# Editing a minibinder against a DUF1493 protein

The target is a DUF1493 domain-containing protein from Gammaproteobacteria, possibly one domain of it: MNPVTKQEVEAIFLKQTGLRPEELFPSSRLEQDCGITGDDAWELLEAIQEKFGTDLSDLDFELYFHGEAEGLLSRLLNRSREKHRLAFPVTVNHLFQVVEKGKWFAPPKVRKI

The starting binder has 67 residues: QERLSSEERIALKREIRDLVDELRARGAPDAIIEEALDLWRNASRMDKDVVYDSVRLLRERVAALAQ

In silico complex, binder last:
């Protein structure tokens, strides 16, 4: 079960990113390393929900991914979110764990500043 | 402004990765490679016309390094 599920999650990643399989690592960060932001991030999450039935209702999108680029007020409010995104990166391995558990949970904080 | 469709994003992101590989193979400066990678990372949040123009320029840069 888990090897086939892992391959299916990886296929979604590779399709959306254009990466070759050897460029995708468990430690790869979805946004910073793989370019999964904005509509790509929404589509990835939707694909995960549809394929695996994963409960993503607790996921606060803006805490982990950039959404729409918006005006000056958004930039001021986004300083805190940007710090959060850097401190709590969503990795490929974390997404595997979320799919396996069937429900969203927050990734660990990066131990260094 | 208009965003890329899902189908367009998939095709263009793969093309950008192929162009990055070509830039590396042809010995392009690191600054140019990083510019292409930034395009790859951000294309899904950019205006559609800007992405297409950026990819066109990237193709031209790769061609300019040929032989």

The site includes the target's Leu14 to Arg20, Glu23, Glu31 to Thr37, and the acidic Asp39, Asp40 and Glu43. The binder faces it with its first two helices.

Nothing here is measured: structures and changes in binding all come from computation. Each design is compared with its parent, the best so far, and replaces it only by ranking higher.

## Arginine 41 to glutamine

What happens with a neutral side chain here?

Predicted affinity decreases. The binder's Arg41 hydrogen-bonds to the backbone of target Gln32 and rests against Gly35. Glutamine may be too short to do both, though the model cannot place this design reliably.

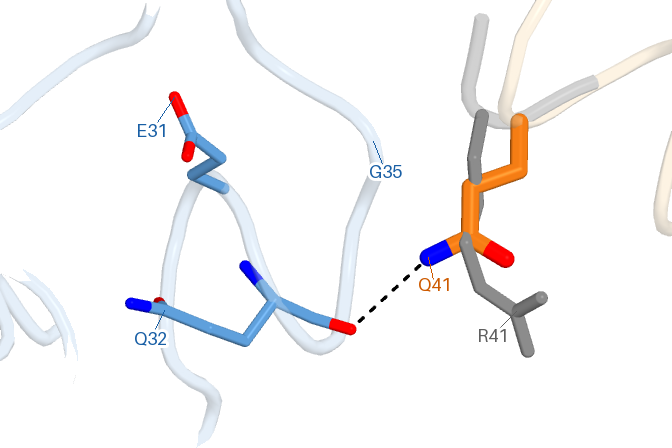
Arginine 41 to glutamine near target Glu31, Gln32 and Gly35, with the old side chain gray, the new orange and the target blue. Only one of the repeated predictions is pictured each time, with dashes for its possible hydrogen bonds; the discussion ignores those that don't recur across predictions.

## Arginine 45 to asparagine

How does a shorter polar residue fare?

It ranks lower. The binder's Arg45 hydrogen-bonds to target Thr37 and lies against it and His66. Asparagine probably lacks that reach, but its pose is uncertain.

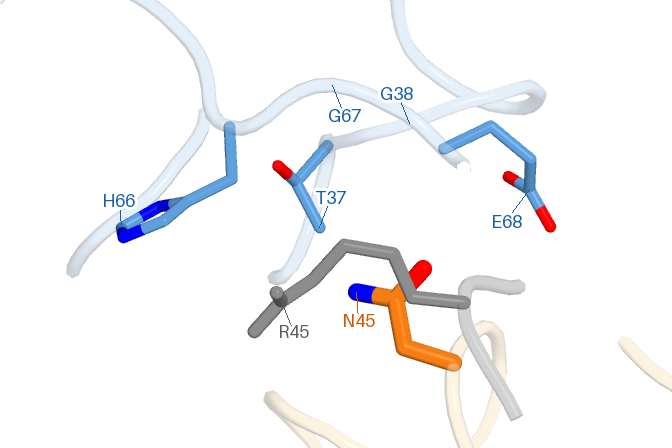
Arginine 45 to asparagine near target Thr37, His66 and Glu68.

## Arginine 17 to lysine, arginine 41 to glutamine

What does replacing both arginines do?

Computed binding goes down, with no dependable pose. The binder's Arg17 touches target Leu19 and forms a salt bridge with Glu23. Lysine keeps the charge, and its effect is unclear because Gln41 already ranks lower alone.

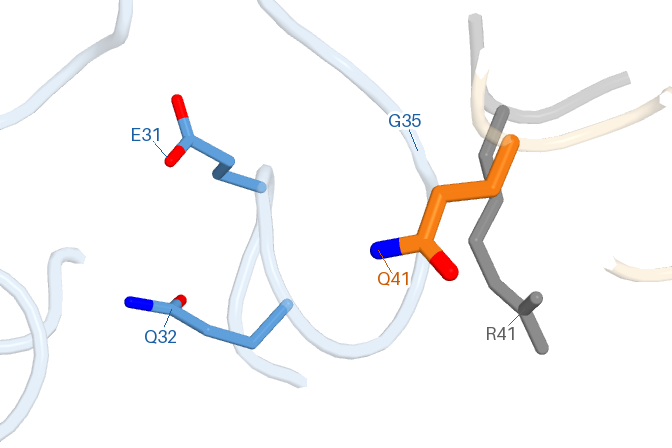
Arginine 41 to glutamine beside target Glu31, Gln32 and Gly35.

## Serine 6 to asparagine, aspartate 21 to phenylalanine

How do these first-helix edits fare together?

The design falls far behind in the prediction, and its placement is unclear. The binder's Ser6 hydrogen-bonds to target Glu43, while its Asp21 pairs with target Arg20 despite the like-charged Glu23 nearby. Phenylalanine cannot form that salt bridge, but either edit could be responsible.

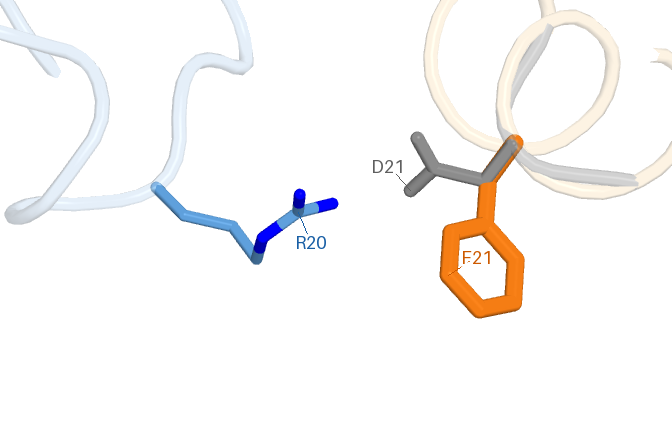
Aspartate 21 to phenylalanine near target Arg20, laid onto the parent's pose.

## Aspartate 47 to glycine

Does this loop side chain matter?

Predicted affinity is about unchanged. Neither residue keeps contact with the target. The binder's Trp40 gains contact with target Gly35, to no evident benefit, and the parent stays.

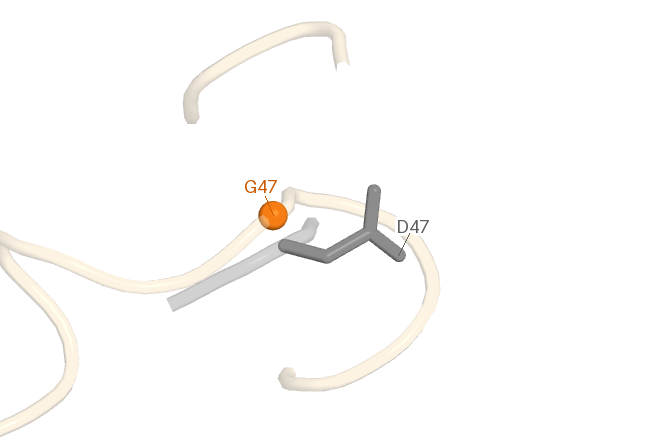
Aspartate 47 to glycine, with no target residue close enough to draw.

## Arginine 14 to histidine

What does a compact ring do here?

Predicted affinity increases, and the edit is kept. Where arginine only grazes target Gly18, histidine fits against Lys15 and Gly18 and hydrogen-bonds to the Lys15 backbone. Its rigid, polar ring seems suited to this exposed main chain. Meanwhile the binder's Arg24 gains a salt bridge with target Glu23, and its Ile10 leaves target Lys15.

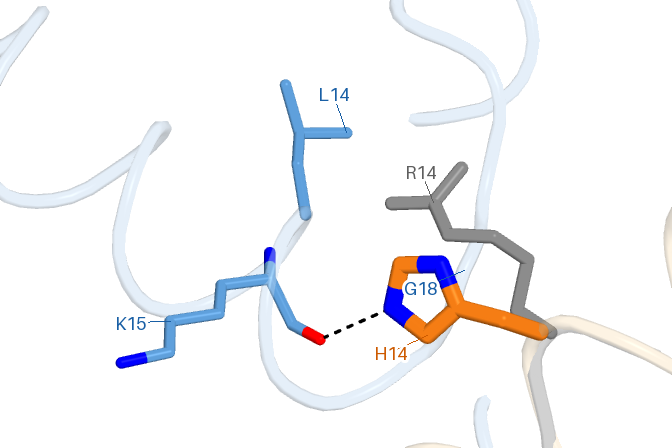
Arginine 14 to histidine beside target Leu14, Lys15 and Gly18.

## Histidine 14 to methionine

Can a flexible, nonpolar residue stand in?

Computed binding drops sharply, and the pose becomes uncertain. Methionine cannot donate histidine's hydrogen bond to the backbone of target Lys15, which may explain part of the loss.

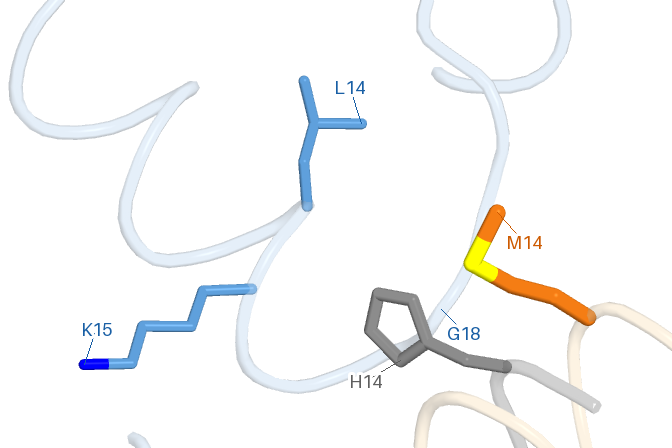
Histidine 14 to methionine near target Leu14, Lys15 and Gly18.

## Leucine 57 to alanine

What comes of trimming this third-helix residue?

The design ranks about level, so the parent stays. Neither side chain has a lasting contact with the target.

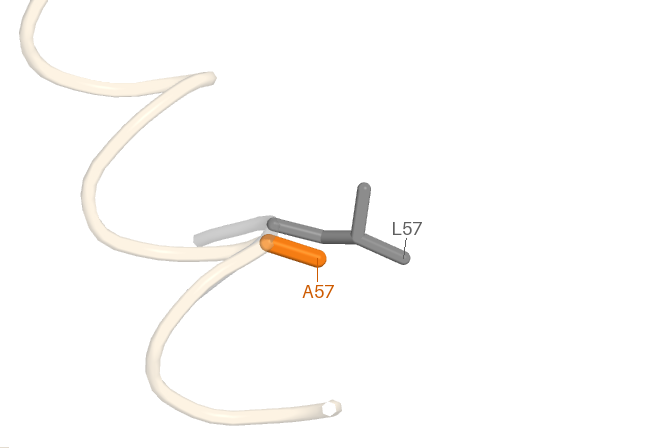
Leucine 57 to alanine, with no target residue in drawing range.

## Aspartate 18 to phenylalanine

What if a ring replaces this acid?

Computed binding hardly moves, and the edit is not kept. The binder loses the salt bridges from Asp18 to target Arg20 and from Arg24 to target Glu23, while phenylalanine makes no stable contact. Both pairs appear dispensable, perhaps because water competes for them.

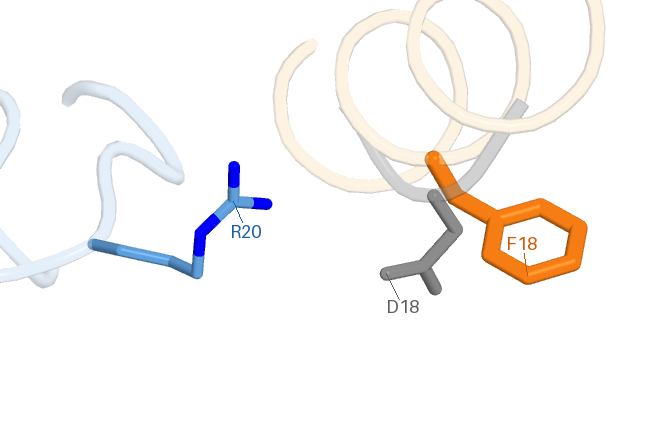
Aspartate 18 to phenylalanine near target Arg20.

## Tyrosine 52 to glutamate

Does an acid on the third helix register?

The prediction is essentially a tie, leaving the parent in place. Neither tyrosine nor glutamate engages the target steadily.

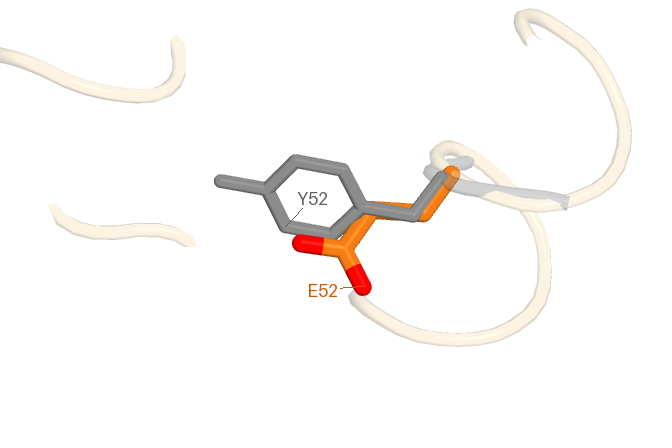
Tyrosine 52 to glutamate, with no target residue near enough to show.

## Histidine 14 to glutamate

How does a negative charge fare here?

It is computed to be strongly unfavorable, with no trustworthy pose. Charged glutamate has neither a hydrogen-bond donor nor a ring, so it probably cannot reproduce histidine's fit against target Lys15 and Gly18.

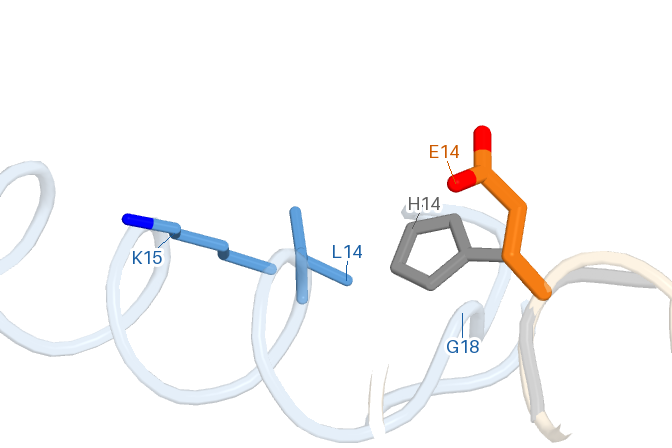
Histidine 14 to glutamate near target Leu14, Lys15 and Gly18, laid onto the parent's pose.

## Leucine 37 to tryptophan

What does more bulk on the second helix do?

The design comes out ahead in the prediction and becomes the parent. Leucine has no steady hold on the target, whereas tryptophan reaches target Leu19, plausibly burying nonpolar surface.

Other contacts shift too. The binder's Lys13 trades its salt bridge with target Asp40 for a hydrogen bond to the Cys34 backbone. Its His14 adds a bond to the backbone of target Gly18, and its Arg17 nears the like-charged target Arg20.

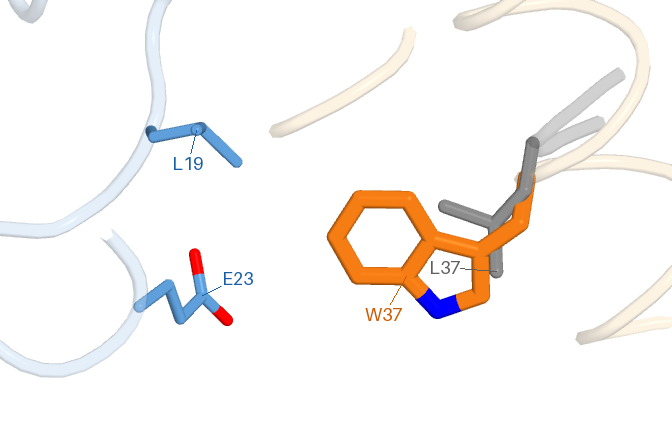
Leucine 37 to tryptophan beside target Leu19 and Glu23.

## Histidine 14 to asparagine

Can an amide take the ring's place?

Predicted affinity decreases steeply, and the model finds no reliable pose. Histidine here bonds to the backbone of target Lys15 and Gly18. Asparagine can also donate hydrogen bonds, so the ring's shape and reach probably matter as well.

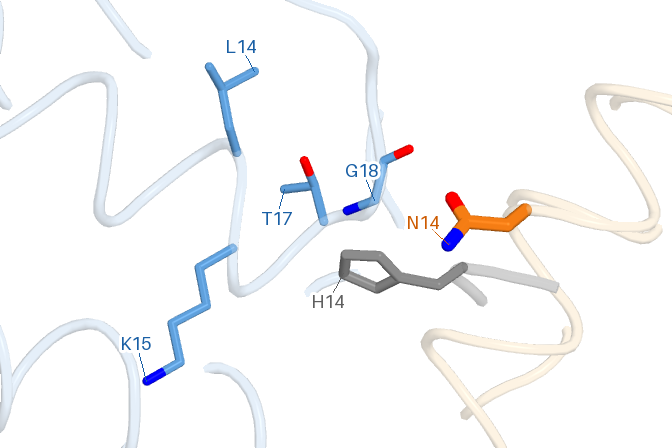
Histidine 14 to asparagine near target Lys15, Thr17 and Gly18.

## Tryptophan 40 to methionine

What happens with a slimmer hydrophobic residue?

It ranks far lower, with its placement in doubt. The binder's Trp40 covers target Thr17, Leu19 and Cys34 and hydrogen-bonds to the Thr17 backbone. Methionine offers neither the broad face nor the ring NH.

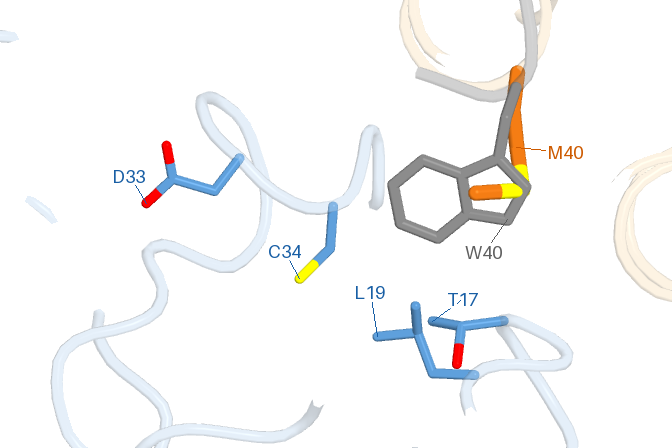
Tryptophan 40 to methionine near target Thr17, Leu19 and Cys34, laid onto the parent's pose.

## Arginine 41 to tyrosine

How does an aromatic residue fare here?

Computed binding goes up, and tyrosine is carried forward. In this parent, arginine just leans on target Asp33. Tyrosine lies along target Gln32 to Gly35 and hydrogen-bonds to the Glu31 backbone, although the binder's His14 loses its bond to target Gly18. Since glutamine ranks below arginine, broad coverage seems to count for more than polarity alone.

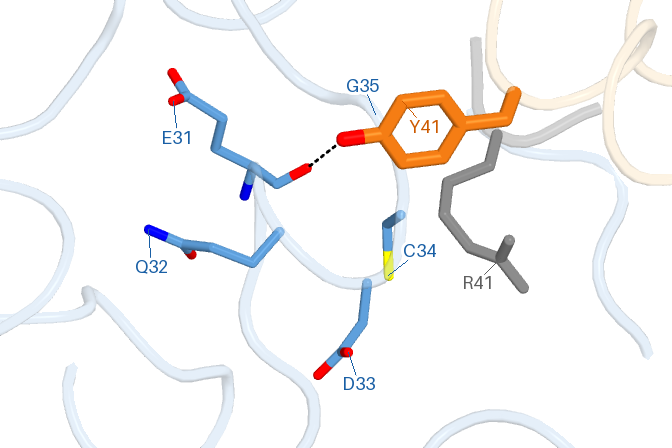
Arginine 41 to tyrosine beside target Glu31 to Gly35.

## Tryptophan 40 to glutamine

What about a smaller hydrogen-bond donor?

The design comes out far behind in the prediction and has no settled pose. Glutamine could in principle bond to target Thr17, but would cover little of Leu19 and Cys34. Together with methionine, it suggests that this patch needs the large ring.

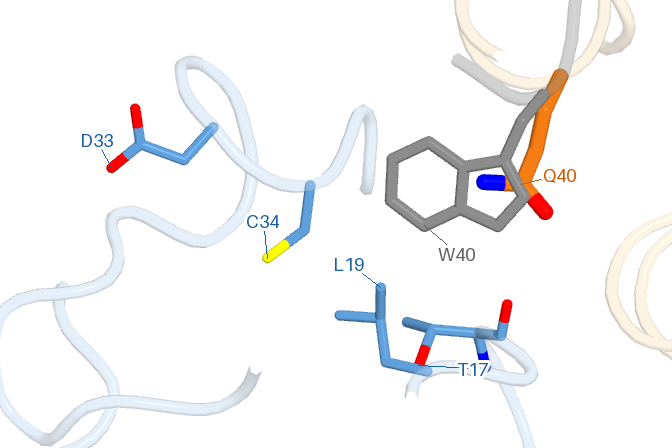
Tryptophan 40 to glutamine near target Thr17, Leu19 and Cys34, laid onto the parent's pose.

## Arginine 9 to glutamate, arginine 45 to tyrosine

What follows from changing these two positive residues?

Predicted affinity decreases greatly, and the pose is unreliable. The binder's Arg9 forms salt bridges with target Asp40 and Glu43, which glutamate would likely repel. Its Arg45 now sits near the like-charged target Arg75. The charge reversal is a plausible cause, but neither edit is tried alone.

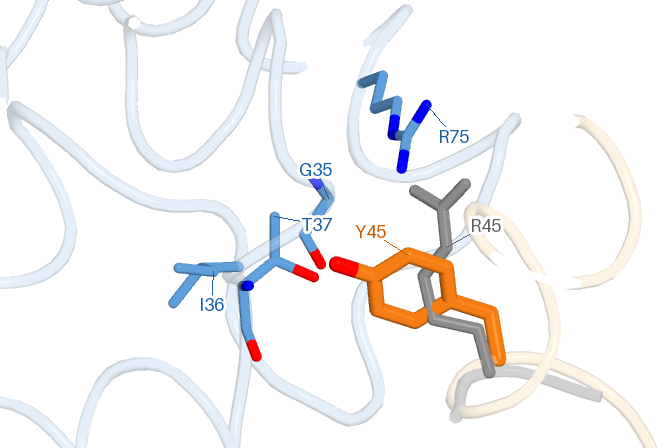
Arginine 45 to tyrosine near target Thr37 and Arg75, laid onto the parent's pose.

## Arginine 45 to tryptophan

How does a large, neutral ring do here?

It ranks lower. Tryptophan removes the like-charge pairing with target Arg75 and rests on Thr37, while the binder's Arg3 gains a hydrogen bond to the backbone of target Glu68. These contacts do not explain the loss.

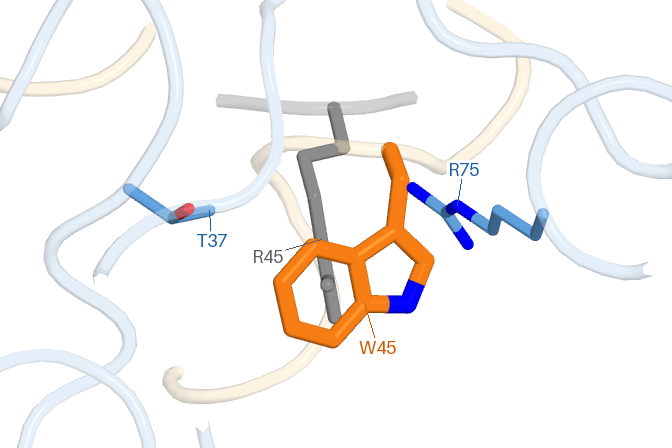
Arginine 45 to tryptophan near target Thr37 and Arg75.

## Leucine 12 to alanine, lysine 13 to arginine

What do these neighboring edits do?

The pair is computed to be favorable, and both are kept. The binder's position 12 has no steady target contact either way. Lys13 here only lies against target Thr17; arginine keeps that contact and hydrogen-bonds to the Cys34 backbone. The binder's Tyr41 also gains a bond to the backbone of target Gln32. Arginine's extra donors may help, but the two edits cannot be separated.

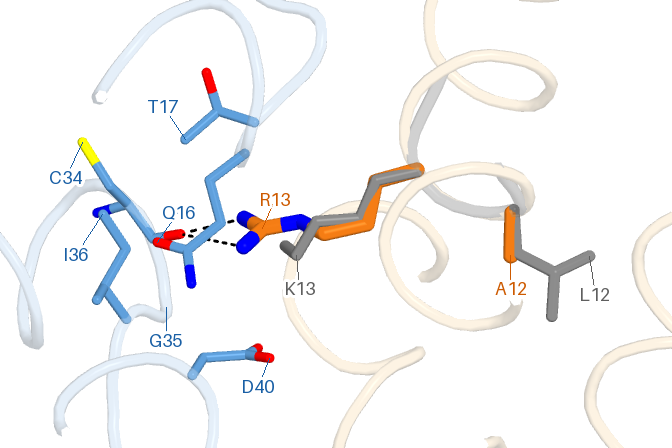
Lysine 13 to arginine and leucine 12 to alanine, with target Thr17, Cys34 and Asp40.

## The resulting binder

The best design carries Ala12, Arg13, His14, Trp37 and Tyr41. It ranks far above the start, with a confidently predicted interface.

Its sequence is: QERLSSEERIAARHEIRDLVDELRARGAPDAIIEEAWDLWYNASRMDKDVVYDSVRLLRERVAALAQ

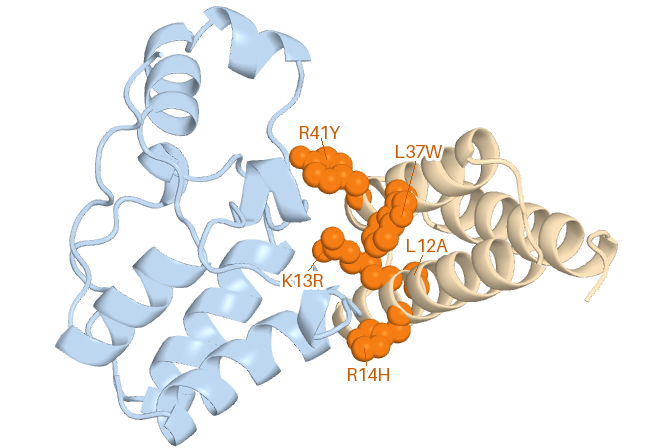
The final complex, with the target pale blue, the binder pale orange and the changed side chains as orange spheres.

## What this target wants

The predictions favor rings that both cover the target and hydrogen-bond to its backbone. The binder's His14 does this at target Lys15, its Trp40 at target Thr17, and its Tyr41 at target Glu31 and Gln32. They also favor a bulky hydrophobic residue at binder position 37, against target Leu19.

Around these, the best design places Arg13 at the backbone of target Cys34, Ser6 and Arg9 at target Glu43, and Arg17 at target Glu23, though none is tested alone. At binder position 45, arginine outranks asparagine and tryptophan.

The predictions argue against replacing the binder's His14 or Trp40 with ringless side chains, against glutamine at 41 and, less certainly, against an acid at 9. The single edits tried at binder positions 18, 47, 52 and 57 make little computed difference.